The target is a four-helix bundle copper-binding protein.

Target sequence: MDDRNNLLIESLQKCITACENCADACLDEDNLSEMVDCIRIDRDCADICATTLCLVVRDSDYMQPIIELCEQICADCAEECEKHDHDHCRQCARACRKCEEQCRKYLN

Starting minibinder sequence: MSARERRKADLRKRISRAETAIKLFEKALNFIANHGGDMVLFGQFHKVYQRVKKDKAEFQRLLRAL

Folding the sequences together gives this model.
Amino acid sequence: MDDRNNLLIESLQKCITACENCADACLDEDNLSEMVDCIRIDRDCADICATTLCLVVRDSDYMQPIIELCEQICADCAEECEKHDHDHCRQCARACRKCEEQCRKYLN
Amino acid sequence: MSARERRKADLRKRISRAETAIKLFEKALNFIANHGGDMVLFGQFHKVYQRVKKDKAEFQRLLRAL
């Protein structure tokens, strides 16, 4: 497994964890109604990253459209999380931006 | 820009993102179906795809209400 795949795998793993943690933490916030969109994209991002991870581990030659999707979802999640002033949102946004970067590197 | 106009702009942006994601989901789902057809993998992407479509419809409804 080459080093580029390892960096993508690591970023996907961290993104999954950060998004799941962020979605759960959002449920406990006093401003819950303002967090609904963040929760939704966190869950979507975690789901897509988990599936992408399985494909990357398999070293699938047919990953390209899936990683394109993963890049877009990570970007969307990061942008949403960056709107909110909570530690879990900042951590999730950073993880999503790193994962977006690794997806982009794979595609170029 | 008024608060109403800012909300409309935000909803249009969310709709546009959803449309982009939907196109990529459809590309990925077609790819899975045509290259081995892993039913579990297809189902995982299809579940998220349906959630994104539902969210887009809600954003469209909210935009119409403004």
């Amino acid at each position: 497994m080459d080093d580029r795949n390892n960096l993508l795998i690591e970023s996907l793993q961290k993104c999954i964890t950060a998004c799941e943690n962020c979605a759960d933490a959002c449920l406990d916030e006093d401003n819950l109604s303002e967090m609904v969109d963040c929760i939704r994209i966190d869950r979507d991002c975690a789901d897509i990253c988990a599936t992408t991870l399985c494909l990357v581990v398999r070293d699938s030659d047919y990953m390209q459209p899936i990683i394109e999707l993963c890049e877009q979802i990570c970007a969307d999640c990061a942008e949403e999380c960056e709107k909110h002033d909570h530690d879990h949102c900042r951590q999730c946004a950073r993880a999503c931006r790193k994962c977006e970067e690794q997806c982009r590197k794979y595609l170029n | 820009m008024s608060a109403r106009e800012r909300r409309k702009a935000d909803l249009r942006k969310r709709i546009s993102r959803a449309e982009t994601a939907i196109k990529l989901f459809e590309k990925a789902l077609n790819f899975i179906a045509n290259h081995g057809g892993d039913m579990v993998l297809f189902g995982q992407f299809h579940k998220v795809y349906q959630r994104v479509k539902k969210d887009k419809a809600e954003f469209q409804r909210l935009l119409r209400a403004l």

All structures and binding changes described here were computed by a predictive model, and none was measured.

The starting design served as the first template, and its V52M variant showed greatly reduced predicted binding to the target. V52, on the binder's second helix, had only grazed target D44. With methionine there, the model could not place the binder with confidence. The longer side chain may have lacked room, but no reliable contacts were available to confirm this.

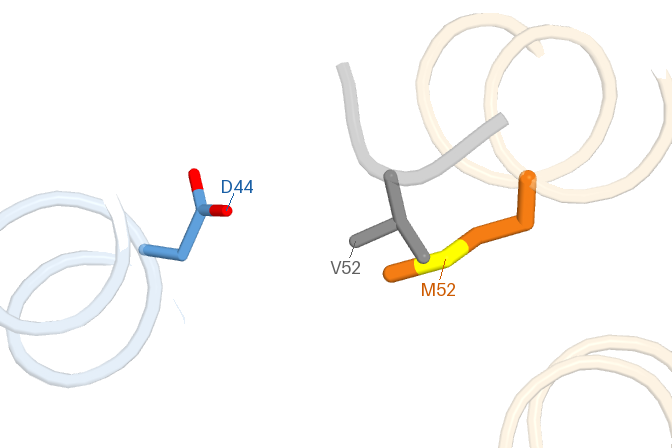
V52M near target D44, with the old side chain in gray, the new one in orange and the target residue in blue. Dashes in these pictures mark polar contacts in a single prediction; a bond that most other predictions lack is treated as absent in the text.

The L24V variant was scored against the template, and its predicted binding was judged far worse. L24, on the binder's first helix, had rested against target E68, L69 and Q72, whereas the variant had no dependable docking position. Valine is also hydrophobic, but it is shorter and less suited to a helix, so it probably could not span the same patch.

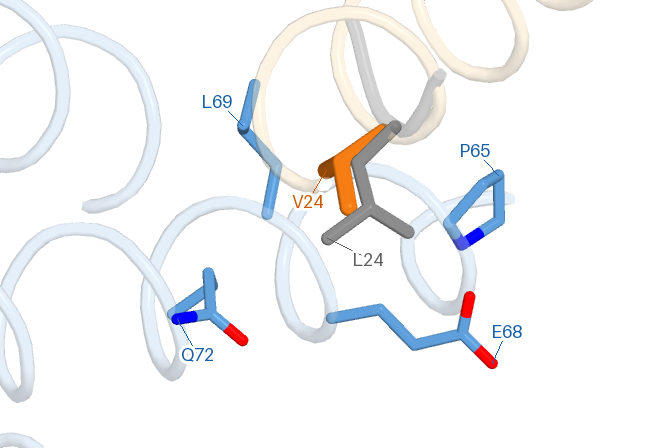
L24V laid onto the earlier design's pose, with target P65, E68, L69 and Q72.

The K27F variant of the binder was predicted to lose much of its affinity. In the first helix, K27 had lain against target P65 and formed a salt bridge with target E68. Phenylalanine left the arrangement of the complex uncertain. A rigid, uncharged ring was presumably a poor substitute for a flexible chain whose positive tip could reach the glutamate.

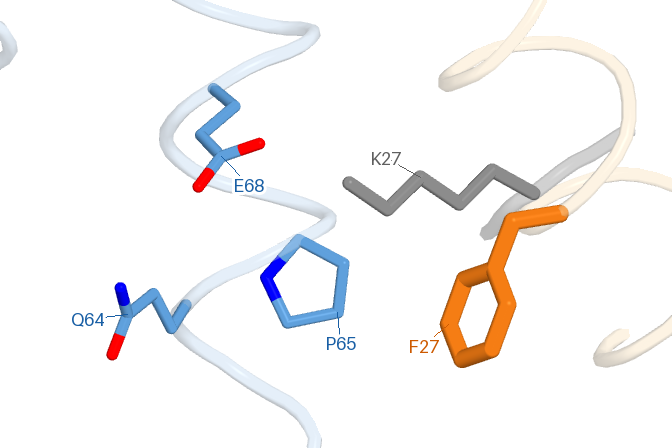
K27F with target Q64, P65 and E68.

The computed effect of F31Y on affinity was strongly detrimental. F31, late in the binder's first helix, had packed against target Y62 and P65, and no convincing complex emerged with tyrosine. The only addition was a hydroxyl group, which may have been crowded or buried without a hydrogen-bond partner.

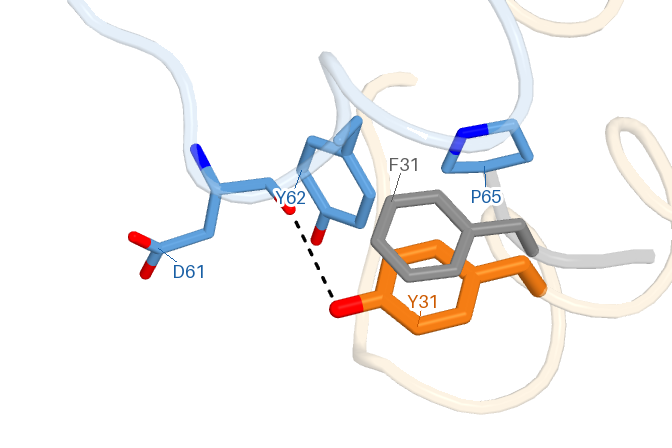
F31Y with target D61, Y62 and P65.

My read on the prediction for D55E was probably no real difference in affinity. D55, on the binder's second helix, had formed a salt bridge with target R40 while lying near the like charge of target D44. Glutamate lost the bridge and kept the acidic neighbor, which suggested that the bridge contributed little. The replacement was not carried forward.

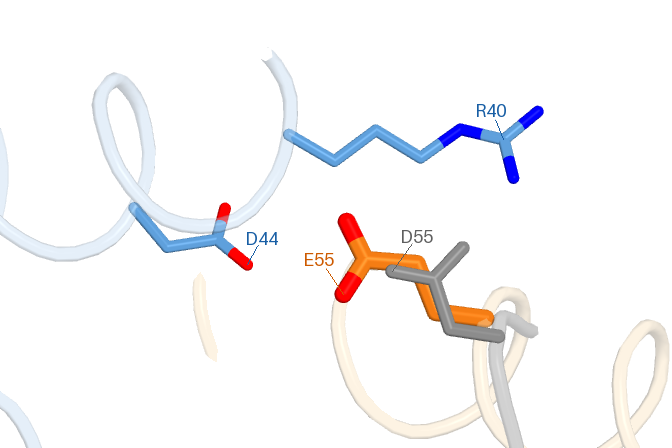
D55E with target R40 and D44.

The K27E variant showed sharply reduced binding in the model. Binder K27 had touched target P65 and paired with target E68, and reversing its charge left no trustworthy pose. Repulsion between the new glutamate and target E68 was a plausible cause. Together with K27F, this pointed to a need for positive charge at this position.

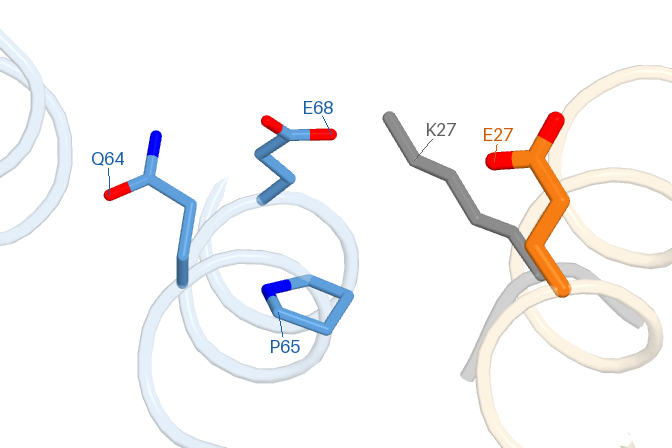
K27E with target Q64, P65 and E68.

When the K47R variant was scored against the template, its predicted binding was judged much worse. K47, on the binder's second helix, had made only marginal contact with target D47, yet with arginine the model could not settle on a complex. Both side chains are positive, and the contacts did not explain so large a loss.

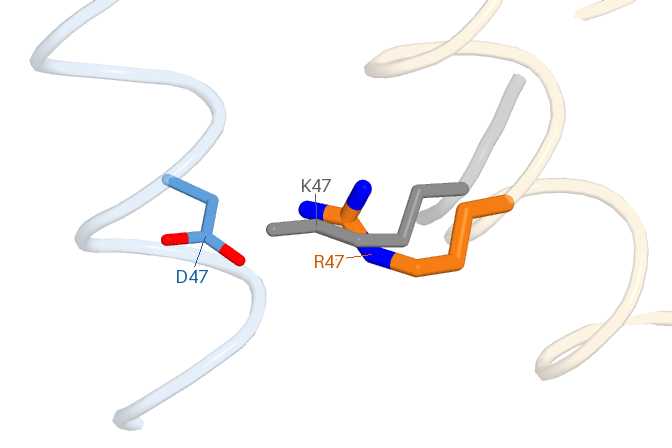
Binder replacement K47R with target D47.

The A21L variant of the binder was predicted to gain a great deal of affinity. A21, in the first helix, had scarcely reached target L69 and I73. Leucine packed against target Q72 and I73, although binder L24 gave up its contact with target E68. The larger hydrophobic side chain probably filled space that alanine had left empty, while remaining well suited to a helix. This variant became the template.

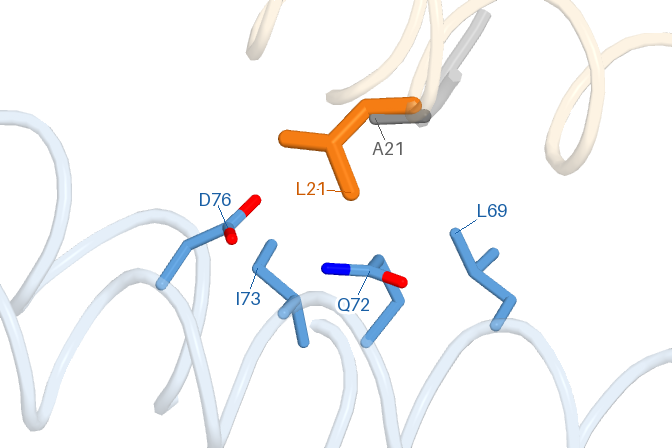
A21L with target L69, Q72, I73 and D76.

The expected effect of A28Y on affinity was severely detrimental. A28, on the binder's first helix, had lightly brushed target P65 and I66, and the tyrosine variant could not be docked reliably. The ring was probably too bulky for the gap. A lightly touching alanine does not always have spare room around it.

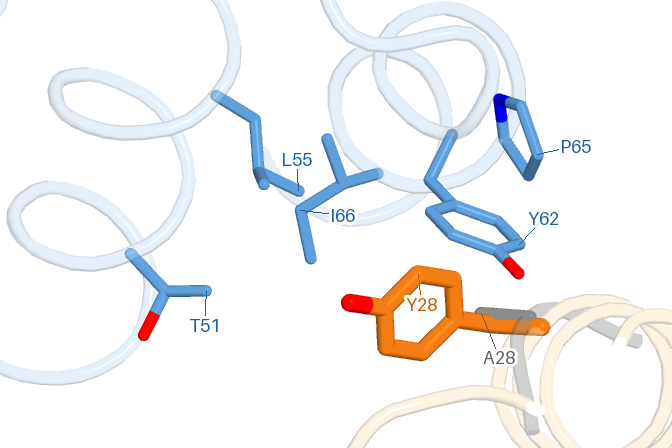
A28Y with target T51, L55, Y62, P65 and I66.

For L41Y, I read the prediction as a probable loss in affinity. L41, early in the binder's second helix, had packed against target L55, whereas tyrosine lay against target R58. New contacts joined binder A28, F42 and the G37 backbone to target P65, L55 and Y62, respectively. At the other end, binder D10 lost its salt bridge with target K83, and binder R14 lost its packing on target D37 and its bridge with target E80. The ring seemed to shift the binder at the expense of those distant interactions.

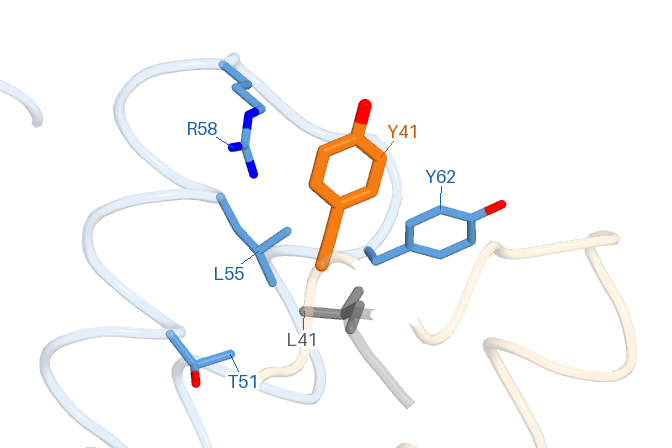
L41Y with target T51, L55, R58 and Y62.

The D10Y variant showed far weaker predicted binding to the target. D10, on the binder's first helix, had formed a salt bridge with target K83, and tyrosine instead made a hydrogen bond to target D37. Binder R14 was no longer near the like charge of target K83, but binder V48 lost its packing against target D47. The new hydrogen bond apparently could not make up for the lost charge pair and packing.

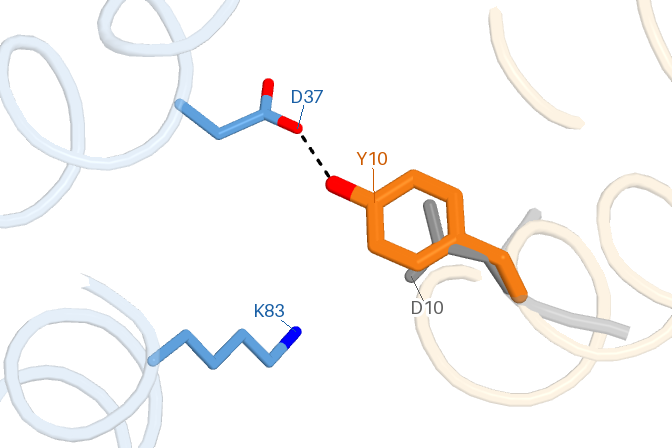
D10Y with target D37 and K83.

The F45D variant was compared with the template, and its computed binding was judged worse. F45, on the binder's second helix, had covered target I48, T51, I66 and L69, while aspartate made no lasting contact. Binder A28 gained packing against target P65, and binder M39 against target L55 and Y62, but binder D10 and R14 suffered the same losses as with L41Y. A short, charged side chain was probably ill suited to this largely hydrophobic patch.

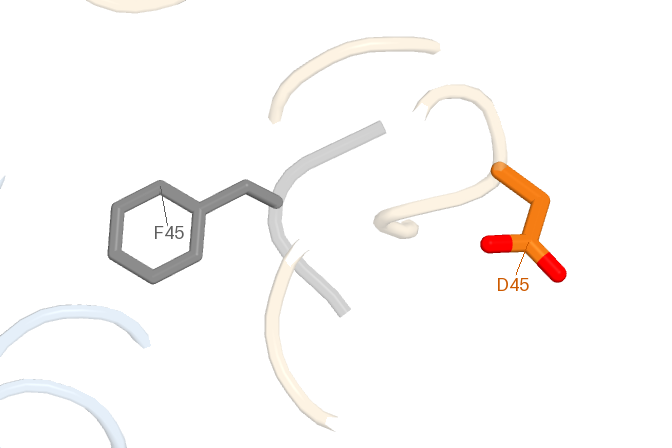
F45D with the old binder laid onto the new pose and no target residue close enough to be drawn.

The A28L variant of the binder was predicted to lose affinity. Leucine packed against target P65 and I66, which alanine had hardly reached, but H35 in the binder's loop lost its contact with target Y62. The added bulk may have propped this end of the binder away from the target, so closer local packing came at a cost nearby.

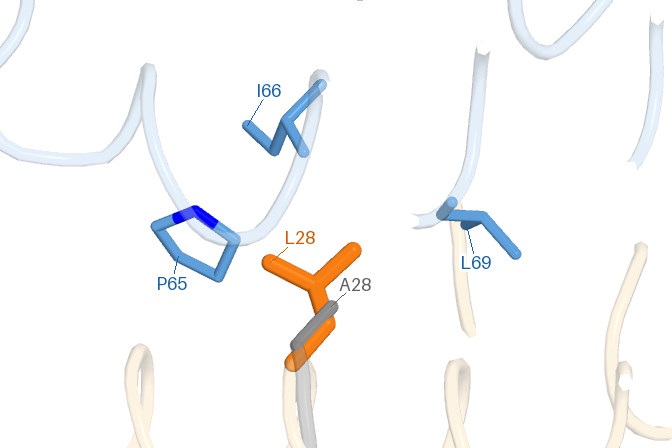
A28L with target P65, I66 and L69.

The modelled effect of A28D on affinity was highly detrimental. Alanine's faint contact with target P65 and I66 gave way to a complex with no well-defined geometry. Aspartate would probably have had to shed water beside these nonpolar residues with no opposite charge to compensate. The replacements tried here suggested a site best served by something both small and nonpolar.

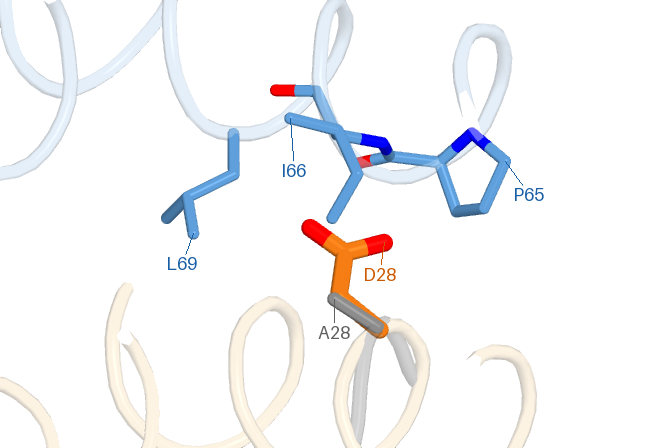
A28D laid onto the earlier design's pose, with target P65, I66 and L69.

My read on the prediction for K13H was probably a gain in affinity. K13, on the binder's first helix, had formed a salt bridge with target E79, and histidine both hydrogen-bonded to that glutamate and packed against it. Elsewhere, binder A28 gained contact with target P65 while binder H35 lost its packing on target Y62. A compact ring may have fitted more snugly than a flexible lysine. K13H joined A21L in the template.

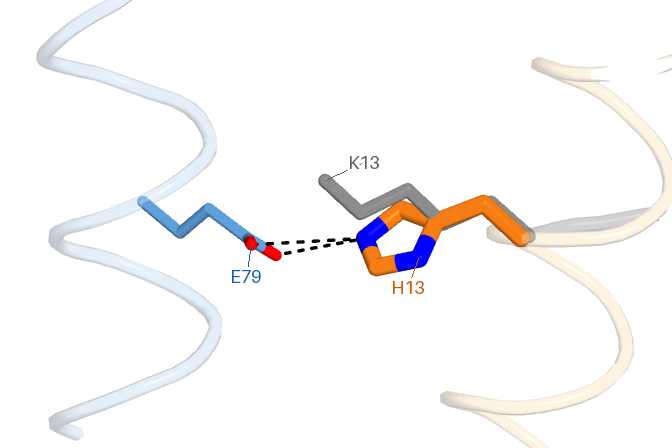
K13H with target E79.

The F45I variant showed improved predicted binding to the target. Isoleucine kept the packing against target I66 and L69 but gave up the ring's contacts with target I48 and T51. D38 in the binder's loop came to rest against target Y62, while binder A28 lost its packing on target P65. Unlike aspartate, isoleucine kept the position hydrophobic, and being smaller than phenylalanine it may have let the binder seat more comfortably. F45I was added to the template.

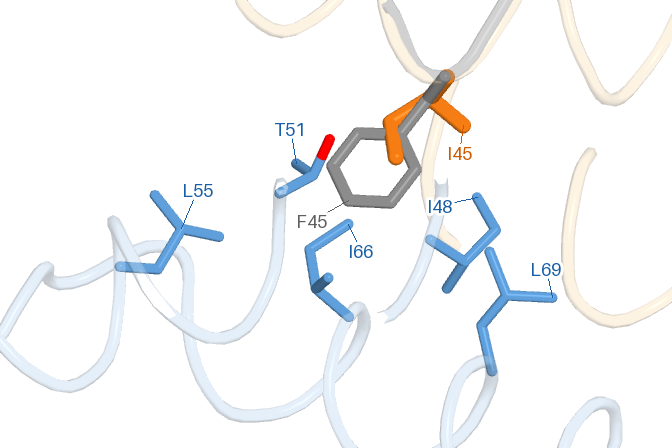
F45I with target I48, T51, L55, I66 and L69.

The K27R variant was scored against the template, and its predicted binding was judged about equivalent. In this template, binder K27 formed a salt bridge with target E68, and arginine did the same. Alongside K27F and K27E, this suggested that positive charge mattered more than the shape carrying it. The template kept its lysine.

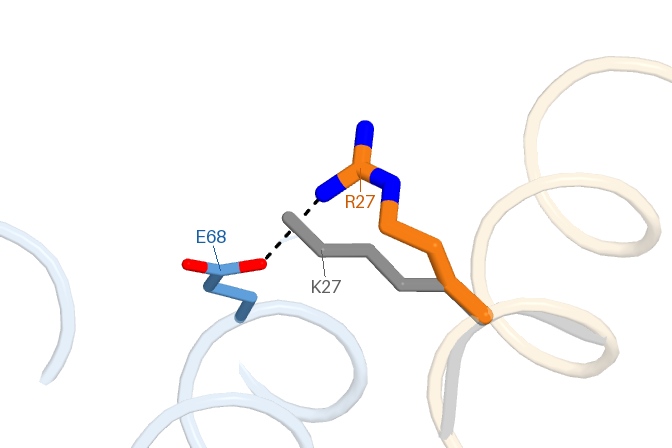
K27R with target E68.

The best design overall was K13H/A21L/F45I. It had a confidently modelled interface and was predicted to bind far better than the starting design.

Final sequence: MSARERRKADLRHRISRAETLIKLFEKALNFIANHGGDMVLFGQIHKVYQRVKKDKAEFQRLLRAL

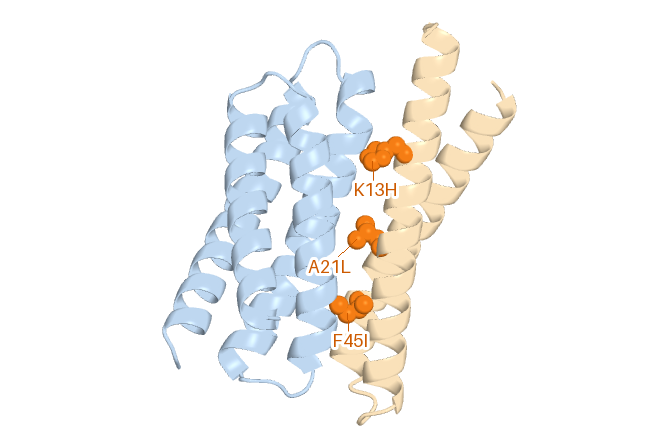
The whole final complex, with the target in pale blue, the binder in pale orange and the side chains of K13H/A21L/F45I as orange spheres.

Against this target, the predictions favored a hydrophobic center with carefully sized side chains. Binder L21 and L24 covered the area around target L69, Q72 and I73, while binder F25, I45 and V48 covered the area around target I48, I66 and L69. Toward the loop, binder F31 and L41 met target L55, Y62 and P65. Leucine was preferred to the smaller residues tried at binder positions 21 and 24, isoleucine did best at 45, and alanine did best at 28.

Around that center, the predictions favored polar partners for a mostly acidic surface: histidine at binder position 13 for target E79, and lysine or arginine at 27 for target E68. Binder R14, R17 and R51 also formed salt bridges with target carboxylates, though no trial tested them. Opposite the positive target K83, binder D10 was preferred to tyrosine.

The predictions argued against bulk at binder position 28, acidic residues at 27, 28 or 45, phenylalanine at 27, and tyrosine at 31 or 41. They also disfavored V52M and K47R, seemingly mild replacements at positions that had hardly met the target.